# Fitting a helical minibinder to a GCN5 acetyltransferase

The starting design is a 66-residue minibinder that rests its second and third helices against the N-acetyltransferase GCN5 from Bifidobacterium psychraerophilum. Structures and changes in binding alike are computed from predicted interfaces, and none is measured.

Target sequence: MGSNRTERLLLSRPTVDDLDVVHKLHADPRVWTHLPQGRHTSLEESRSMLKGWITDWDHEGIGYWIIRDLNEAFVGVGGIRMRHGCWNIYYRLAPEQWHHGYATEIARKALSTAHSLHPNMPVIINVLERNTASVRVAAHLGLLLVARDEDGSAANAERCIYADRPVEQSLVDAFLS

Starting binder: MTDAEIIERLFDYLRENFPQVIPAESLEYSREVFTSAPDLELVRERLALNVEYFARLAAREAAAAR

The predicted pose of the binder on its target:
Amino acid sequence: MGSNRTERLLLSRPTVDDLDVVHKLHADPRVWTHLPQGRHTSLEESRSMLKGWITDWDHEGIGYWIIRDLNEAFVGVGGIRMRHGCWNIYYRLAPEQWHHGYATEIARKALSTAHSLHPNMPVIINVLERNTASVRVAAHLGLLLVARDEDGSAANAERCIYADRPVEQSLVDAFLS
Amino acid sequence: MTDAEIIERLFDYLRENFPQVIPAESLEYSREVFTSAPDLELVRERLALNVEYFARLAAREAAAAR
């Protein structure tokens, strides 16, 4: 169903052996410029997150990928995850791998995988408005803005929900809470 | 004007004015999915948010091209 590659990337399900690359990525302040308080400050925080990703695969047969280039150099993580009855797209790339169009390539693969698995289930991405690179990725995939948090604090920073179809307000509220 | 007529005009407007922001194929797929939904008032409300959003992305595209 979901293939294990894109044009330039190799996609694999996460294992406990991926902890070090996942932690290095999520502890890097450069990947948290838009949301500094999200940065992981302990290995245990990353281990807990990785365990959740592995559990998703065990239960759903799909989840976020560990992503490497064709030379097997680490690129990042990303894919789809079931959240609130929807597919949620996520990706995070190592700073050394930015500016190659990989985010769009990963997100497009995530979107097509979601459509292949459950074509009627909404696919969403939750993005801070100031993360203009991710906003552009959503637009290139044809995801439309379906909600924004107009009363956001600095911590919420005007979160925007983009989706491939209309979603009910109760779902929007769950993602913005 | 009905919600259906407004929605069609909004999709036409986005297609005509922001081809640099969203591929036409992607927008037409979104049109098909959104217009098939049962609650057209909700669709109209969601879609209207996209006029400002696309305008901001188009401005960024123009700035990056310089």
């Amino acid at each position: 169903m979901g293939s294990n590659r894109t044009e330039r990337l190799l996609l694999s399900r996460p294992t406990v052996d991926d902890l070090d690359v996942v932690h290095k990525l999520h502890a890097d302040p450069r990947v948290w410029t838009h949301l500094p308080q999200g940065r992981h400050t302990s290995l245990e925080e990353s281990r807990s997150m990785l365990k959740g990703w592995i559990t998703d695969w065990d239960h759903e047969g799909i989840g976020y990928w560990i992503i490497r280039d064709l030379n097997e150099a680490f690129v990042g993580v990303g894919g789809i995850r079931m959240r609130h009855g929807c597919w949620n797209i996520y990706y995070r790339l190592a700073p050394e791998q930015w500016h190659h169009g990989y985010a769009t390539e990963i997100a497009r693969k995530a979107l097509s995988t979601a459509h292949s698995l459950h074509p009627n289930m909404p696919v969403i991405i939750n993005v801070l408005e100031r993360n203009t690179a991710s906003v552009r990725v959503a637009a290139h995939l044809g995801l439309l803005l379906v909600a924004r948090d107009e009363d956001g604090s600095a911590a919420n920073a005007e979160r925007c929900i983009y989706a491939d179809r209309p979603v009910e307000q109760s779902l929007v509220d769950a993602f913005l809470s | 004007m009905t919600d259906a007529e407004i929605i069609e005009r909004l999709f036409d407007y986005l297609r005509e004015n922001f081809p640099q922001v969203i591929p036409a194929e992607s927008l037409e797929y979104s049109r098909e999915v959104f217009t098939s939904a049962p609650d057209l008032e909700l669709v109209r409300e969601r879609l209207a948010l996209n006029v400002e959003y696309f305008a901001r992305l188009a401005a960024r595209e123009a700035a990056a091209a310089r």

Residues numbered above 100 belong to the target, and the rest to the binder. The site centres on a hydrophobic target strand, Leu144 to Val146, flanked by a helix carrying Val135 and a loop around Pro166. The binder's Phe34 lies between strand and loop, while Arg46, Leu49, Asn50 and Tyr53 follow the strand. Farther along, Arg56 and Glu61 form salt bridges with Glu129 and Arg136. Each round mutates the current lead, initially this design, and is compared with it.

## The first loop and the hydrophobic strand

Round 1 puts tyrosine in place of Ile22 and serine in place of Pro23, which is expected to hurt considerably. Tyr22 trades contact with Gly142 for Ala139 and Leu144, and Ser23 gives up proline's hold on His140. Phe34, Tyr53 and Leu57 also lose some packing, suggesting that changes in this loop can unsettle distant parts of the interface.

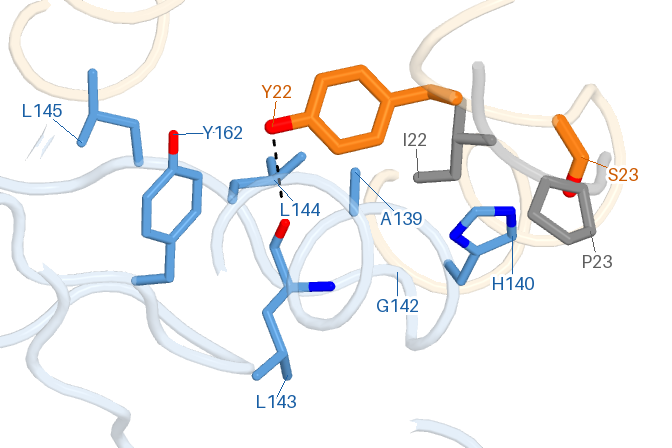
Tyr22 and Ser23 near Ala139, His140 and Leu144, with old side chains gray, new ones orange and target residues blue. The close-ups each come from a single predicted structure, whose polar contacts are dashed; only those that persist from model to model count as bonds in the text.

In round 2, histidine in place of Phe34 and glutamate in place of Leu49 are expected to hurt badly. No reliable binding arrangement emerges. Both original side chains touch Val146, so polar replacements plausibly suit this greasy surface poorly, though their effects cannot be separated.

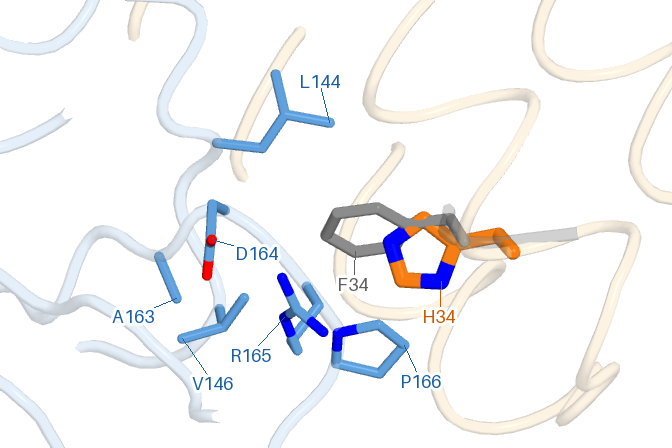
Histidine in place of Phe34, overlaid on the earlier pose beside Leu144, Val146 and Pro166.

Round 3, with phenylalanine in place of Val21 and alanine in place of Leu42, is expected to hurt. Valine only grazes the target, whereas Phe21 lies against Arg136 and makes a backbone hydrogen bond with His140. However, alanine loses leucine's contact with Glu168, and Arg46 lets go of Val167 and Gln169. The loss at one end may outweigh the gain at the other.

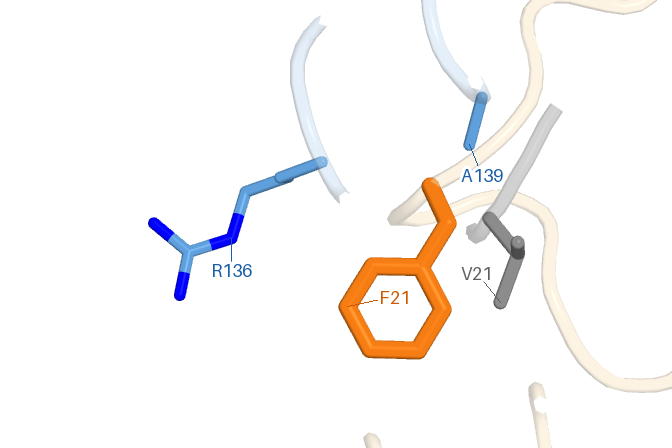
Phenylalanine in place of Val21, with Arg136 and Ala139.

## The third helix along the strand

Round 4 tries valine in place of Leu49 alone, and this is expected to hurt. Leucine covers Leu145 and Val146, but the shorter valine just brushes Leu145. Reach seems to matter here as well as hydrophobicity.

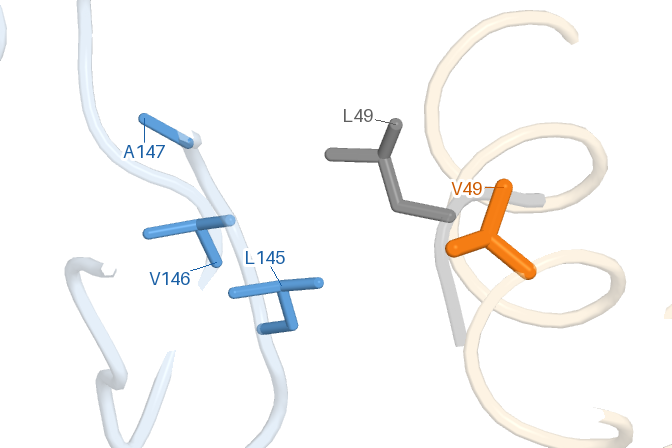
Valine in place of Leu49, beside Leu145, Val146 and Ala147.

Threonine in place of Leu49 and threonine in place of Glu61, in round 5, are expected to hurt greatly. The binder's placement becomes uncertain. Threonine is as short as valine and more polar, and it cannot reproduce Glu61's salt bridge with Arg136. Either could contribute.

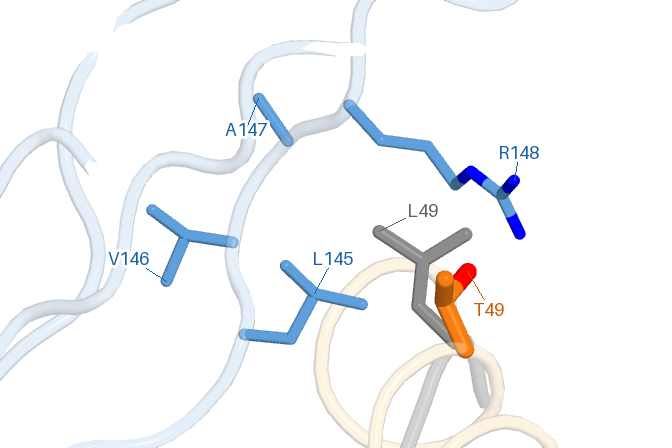
Threonine in place of Leu49, overlaid on the earlier pose near Leu145 and Val146.

Round 6 brings glycine in place of Arg46 and alanine in place of Leu57, a pair expected to hurt severely. Arginine's hydrogen bonds to Val146, Val167 and Gln169 disappear, as does leucine's packing on Val135. The binder settles differently, with Gly46 skimming Leu141 and Gly142. Glycine may also destabilize the helix.

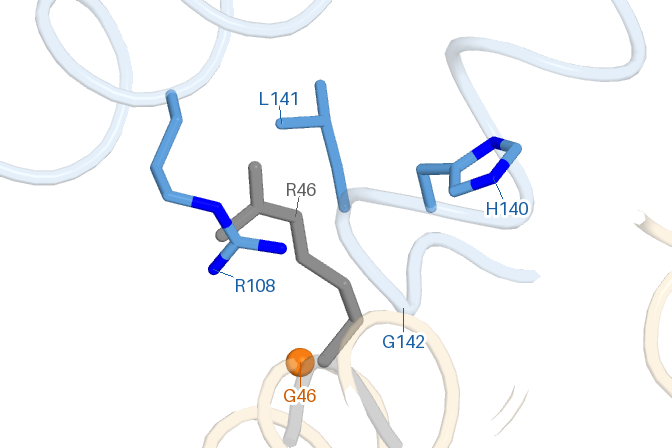
Glycine in place of Arg46, with the old binder overlaid on the new pose near Leu141 and Gly142.

For round 7, tryptophan in place of Asn50 is expected to hurt a great deal. Asparagine nestles against Leu144 and Leu145 and hydrogen bonds to the Leu145 backbone. With tryptophan there is no dependable pose, perhaps because its double ring has no room.

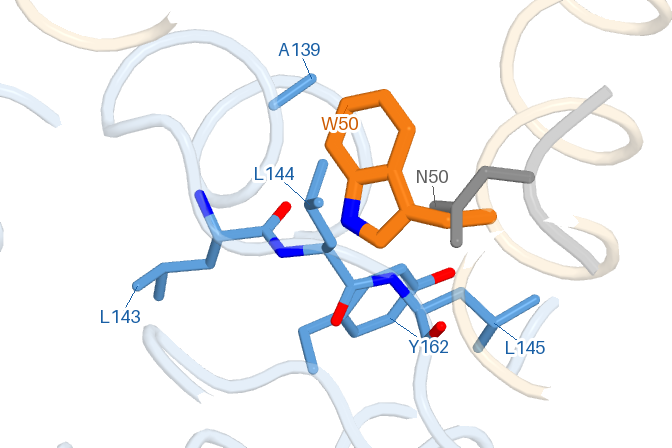
Tryptophan in place of Asn50, overlaid on the earlier pose near Leu144, Leu145 and Tyr162.

Round 8 places histidine at Asn50 and is also expected to hurt badly, again leaving the pose unresolved. Histidine can form hydrogen bonds, so polarity alone appears insufficient. Both results suggest that a compact amide fits this backbone in a way these rings cannot.

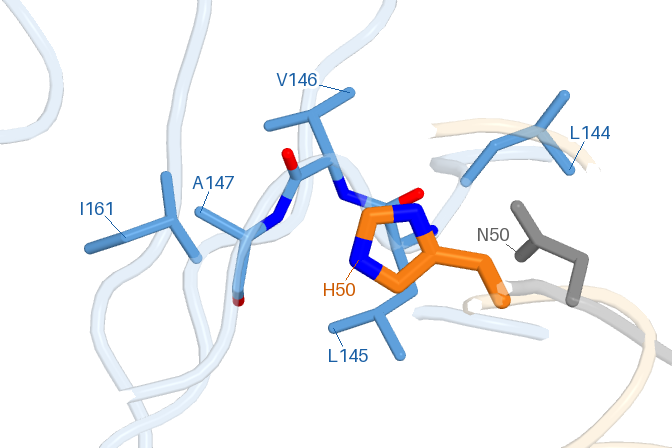
Histidine in place of Asn50, overlaid on the earlier pose along Leu144 to Ala147.

## The second helix and its neighbours

In round 9, leucine in place of Ile22 and histidine in place of Ser26 are expected to hurt sharply. No trustworthy arrangement is found. Ile22 rests on Gly142 and Ser26 sits just off His140 to Gly142, so crowding by histidine is one possible cause, and leucine's different branching another.

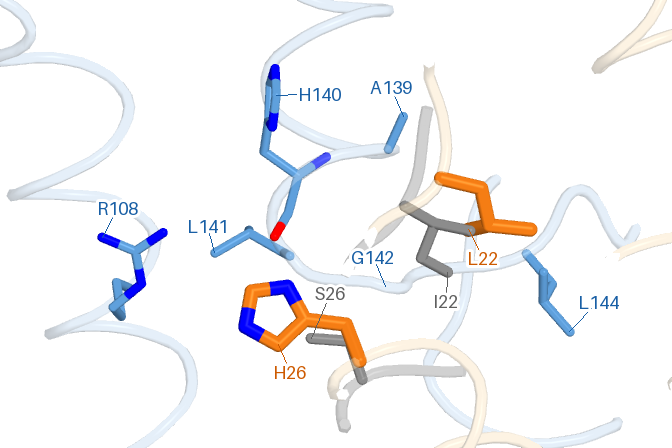
Histidine in place of Ser26 and leucine in place of Ile22, near His140, Leu141 and Gly142.

Round 10 introduces tyrosine in place of Phe34 and glutamine in place of Arg46, which together are expected to help. Tyrosine preserves the ring's packing and adds hydrogen bonds to the Ala163 and Arg165 backbone. Glutamine still touches Val146 and bonds to the Val167 backbone, though arginine's other hydrogen bonds go. Neither mutation can be credited alone, and both enter the current lead.

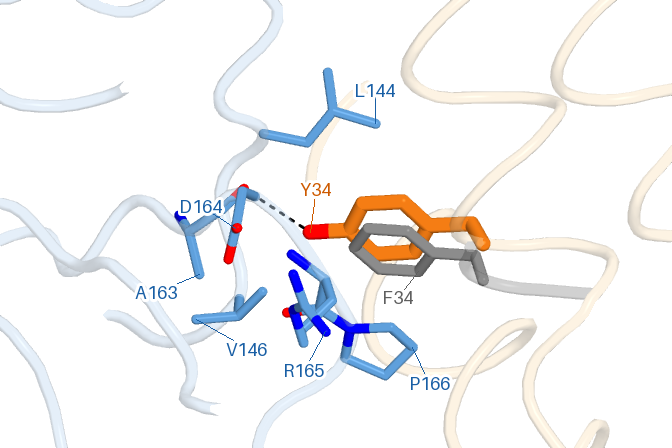
Tyrosine in place of Phe34, among Leu144, Val146 and Ala163 to Pro166.

Isoleucine in place of Tyr34, in round 11, is expected to hurt substantially. It reaches only Leu144 and Pro166, giving up the backbone hydrogen bonds and the packing on Val146, Asp164 and Arg165. A short, branched side chain apparently cannot span the surface that the ring covers.

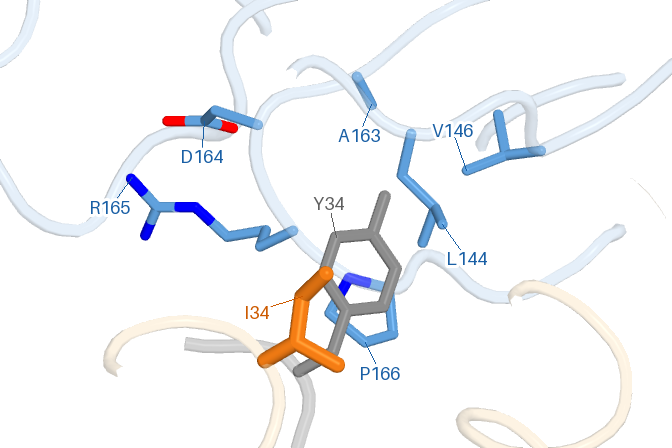
Isoleucine in place of Tyr34, with Leu144, Val146 and Ala163 to Pro166.

Round 12 uses isoleucine in place of Val33 and is expected to help, so it is carried forward. Both lean on Arg165, and the extra carbon may fit its aliphatic stem more snugly. Tyr29 also gains a hydrogen bond to His115, but the contacts do not settle the cause.

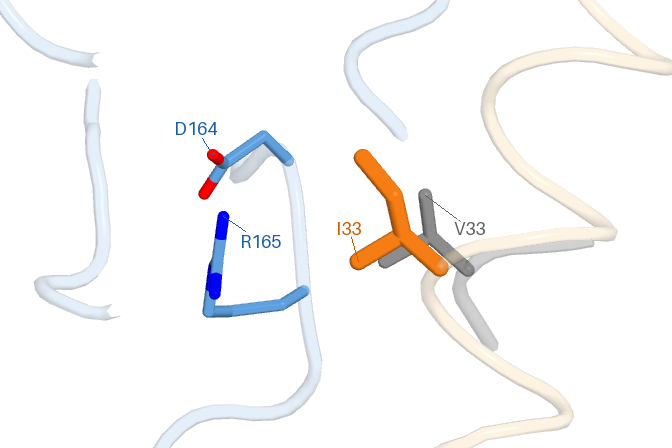
Isoleucine in place of Val33, beside Asp164 and Arg165.

## Around Tyr162, Val146 and Gly142

With serine in place of Tyr29 and histidine in place of Tyr53, round 13 is expected to help. Serine abandons His115, while histidine keeps the packing on Leu145 and Tyr162 and the hydrogen bond to Tyr162 that tyrosine makes in the current lead. These contacts leave the gain unexplained, though they suggest that touching His115 is dispensable. Both mutations are kept.

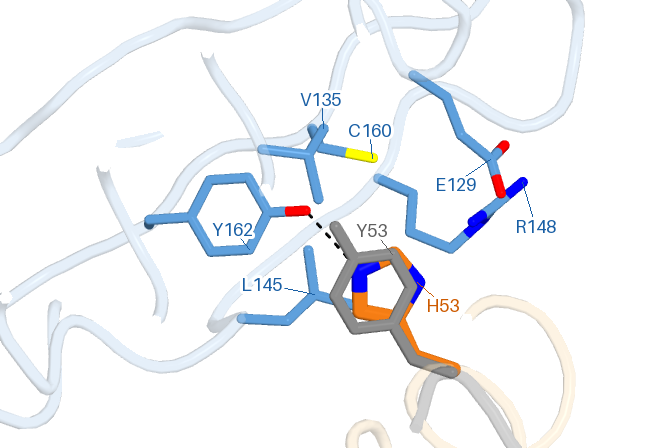
Histidine in place of Tyr53, near Val135, Leu145 and Tyr162.

Round 14 combines isoleucine in place of Ser26 with tyrosine in place of Gln46, and is expected to hurt heavily. Ser26 now hydrogen bonds to the His140 backbone, and isoleucine exchanges that for packing on Leu141. Tyr46 retains glutamine's contacts and adds Pro166, but Tyr34 loses its bond to Arg165. Added bulk at either position may disturb the fit.

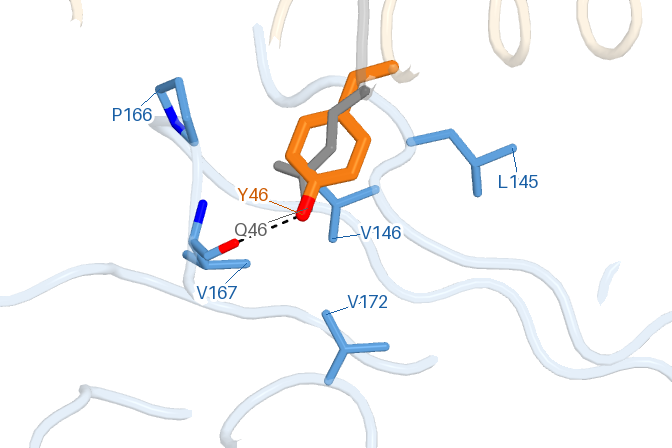
Tyrosine in place of Gln46, near Val146, Pro166 and Val167.

In round 15, valine in place of Ile22 is expected to make little difference. Isoleucine rests on Ala139 in the current lead and valine does likewise, so the extra carbon seems unnecessary. The current lead keeps Ile22.

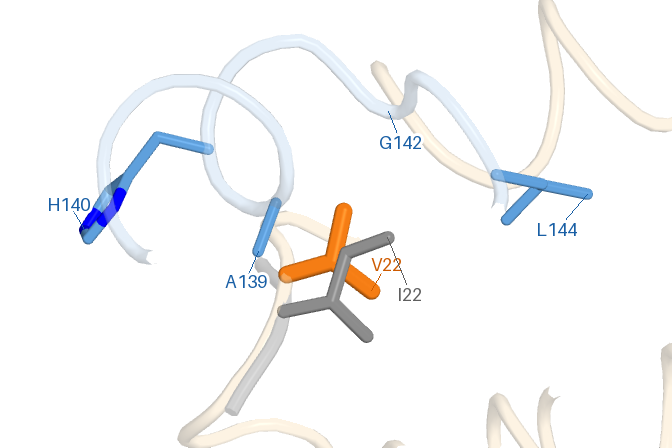
Valine in place of Ile22, near Ala139, His140 and Gly142.

Arginine in place of Ser30 and leucine in place of Arg60 are expected to leave binding about level in round 16. Arg30 keeps serine's backbone bond to Gly142 and adds bonds to Leu141 and Asp164, but Tyr34 loses its own backbone bonds. Leu60 forfeits the salt bridge with Glu129 and the contact with Thr132. Gains and losses may cancel, and neither mutation is kept.

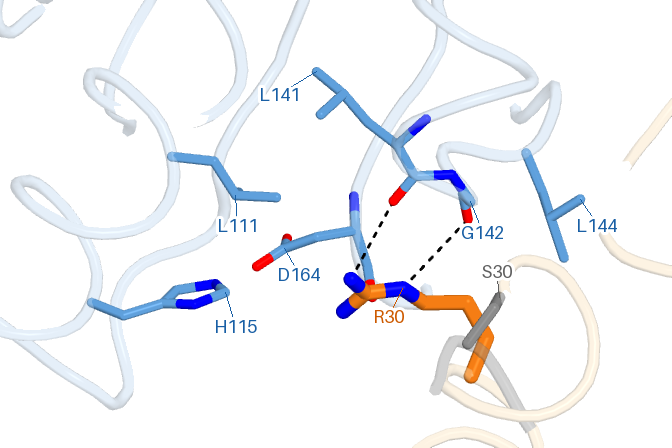
Arginine in place of Ser30, near Leu141, Gly142, Leu144 and Asp164.

## The Pro166 loop and the rim

Round 17 has phenylalanine in place of Tyr34 and tyrosine in place of Ala37, with no appreciable change expected. Phenylalanine packs broadly but lacks the hydroxyl for backbone bonds. Tyr37 stays on Pro166, as alanine does, and adds a hydrogen bond to Glu168. Either this compensates or the hydroxyl at position 34 matters little. The current lead stands.

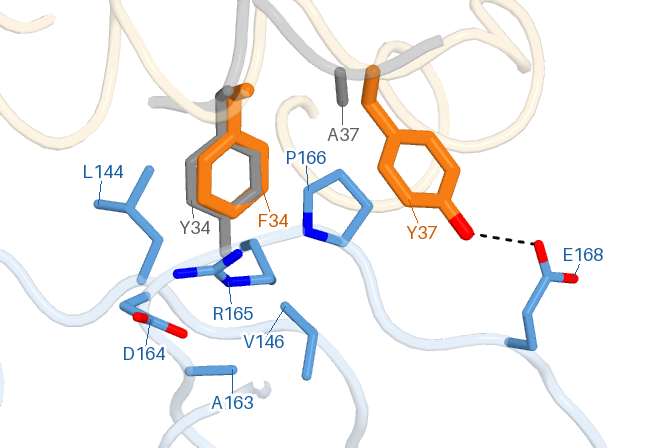
Phenylalanine in place of Tyr34 and tyrosine in place of Ala37, near Leu144, Pro166 and Glu168.

In round 18, threonine in place of Ser26 and tryptophan in place of Arg56 are expected to be roughly neutral. Threonine swaps the His140 hydrogen bond for packing on Leu141, so losing that bond need not be costly. Tryptophan lies against Glu129 and Thr132, removing a salt bridge with Glu129 but also a likely repulsion from Arg148. Neither is adopted.

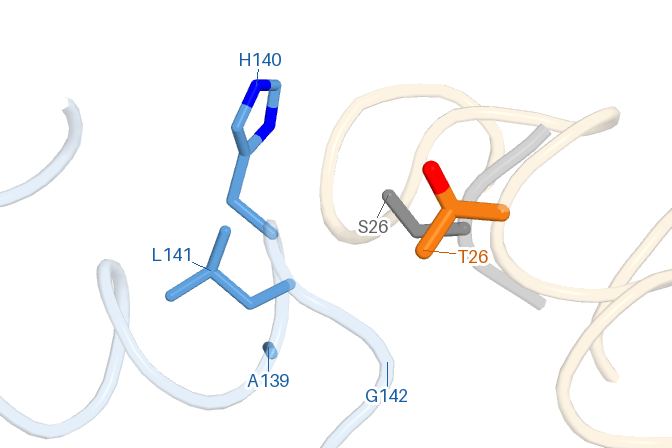
Threonine in place of Ser26, beside Ala139 to Gly142.

## What the target wants from a binder

The best design comes from round 13. It carries Ser29, Ile33, Tyr34, Gln46 and His53, and is predicted to bind far better than the start, with a confidently modelled interface.

Final binder: MTDAEIIERLFDYLRENFPQVIPAESLESSREIYTSAPDLELVREQLALNVEHFARLAAREAAAAR

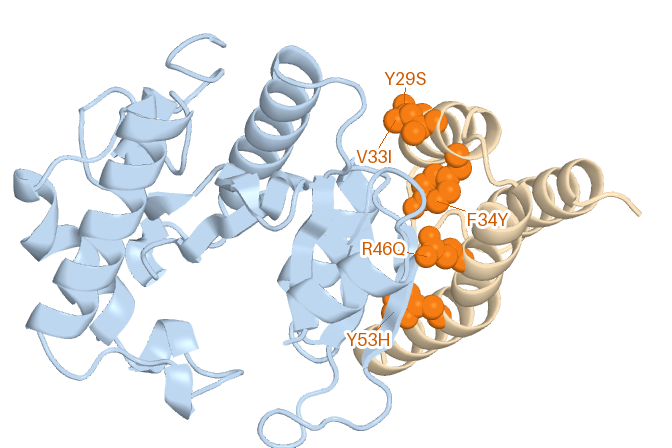
The final complex, with the target pale blue, the binder pale orange and side chains that differ from the start as orange spheres.

The predictions favor covering the target's Leu144 to Val146 strand while hydrogen bonding to exposed backbone. Binder position 34 calls for tyrosine or phenylalanine spanning Leu144 and Pro166, with isoleucine at 33 against Arg165. Position 49 needs leucine's hydrophobic reach, and position 50 asparagine's compact amide for the Leu145 backbone. Glutamine at 46 serves Val146 and Val167, and histidine at 53 serves Leu145 and Tyr162, although each arrives with a partner mutation.

Toward the edges, the predictions favor isoleucine or valine at 22 and a small serine or threonine at 26. Positions 30, 37, 56 and 60 appear more flexible, at least in the pairs tried.

The clearest things to avoid are rings at 50, valine at 49 and isoleucine at 34. Paired mutations also argue, less firmly, against polar residues at 49, bulk at 26 and trimming the side chains at 42, 46 or 57 to alanine or glycine. Here, added contacts often bring no predicted gain when existing ones slip elsewhere.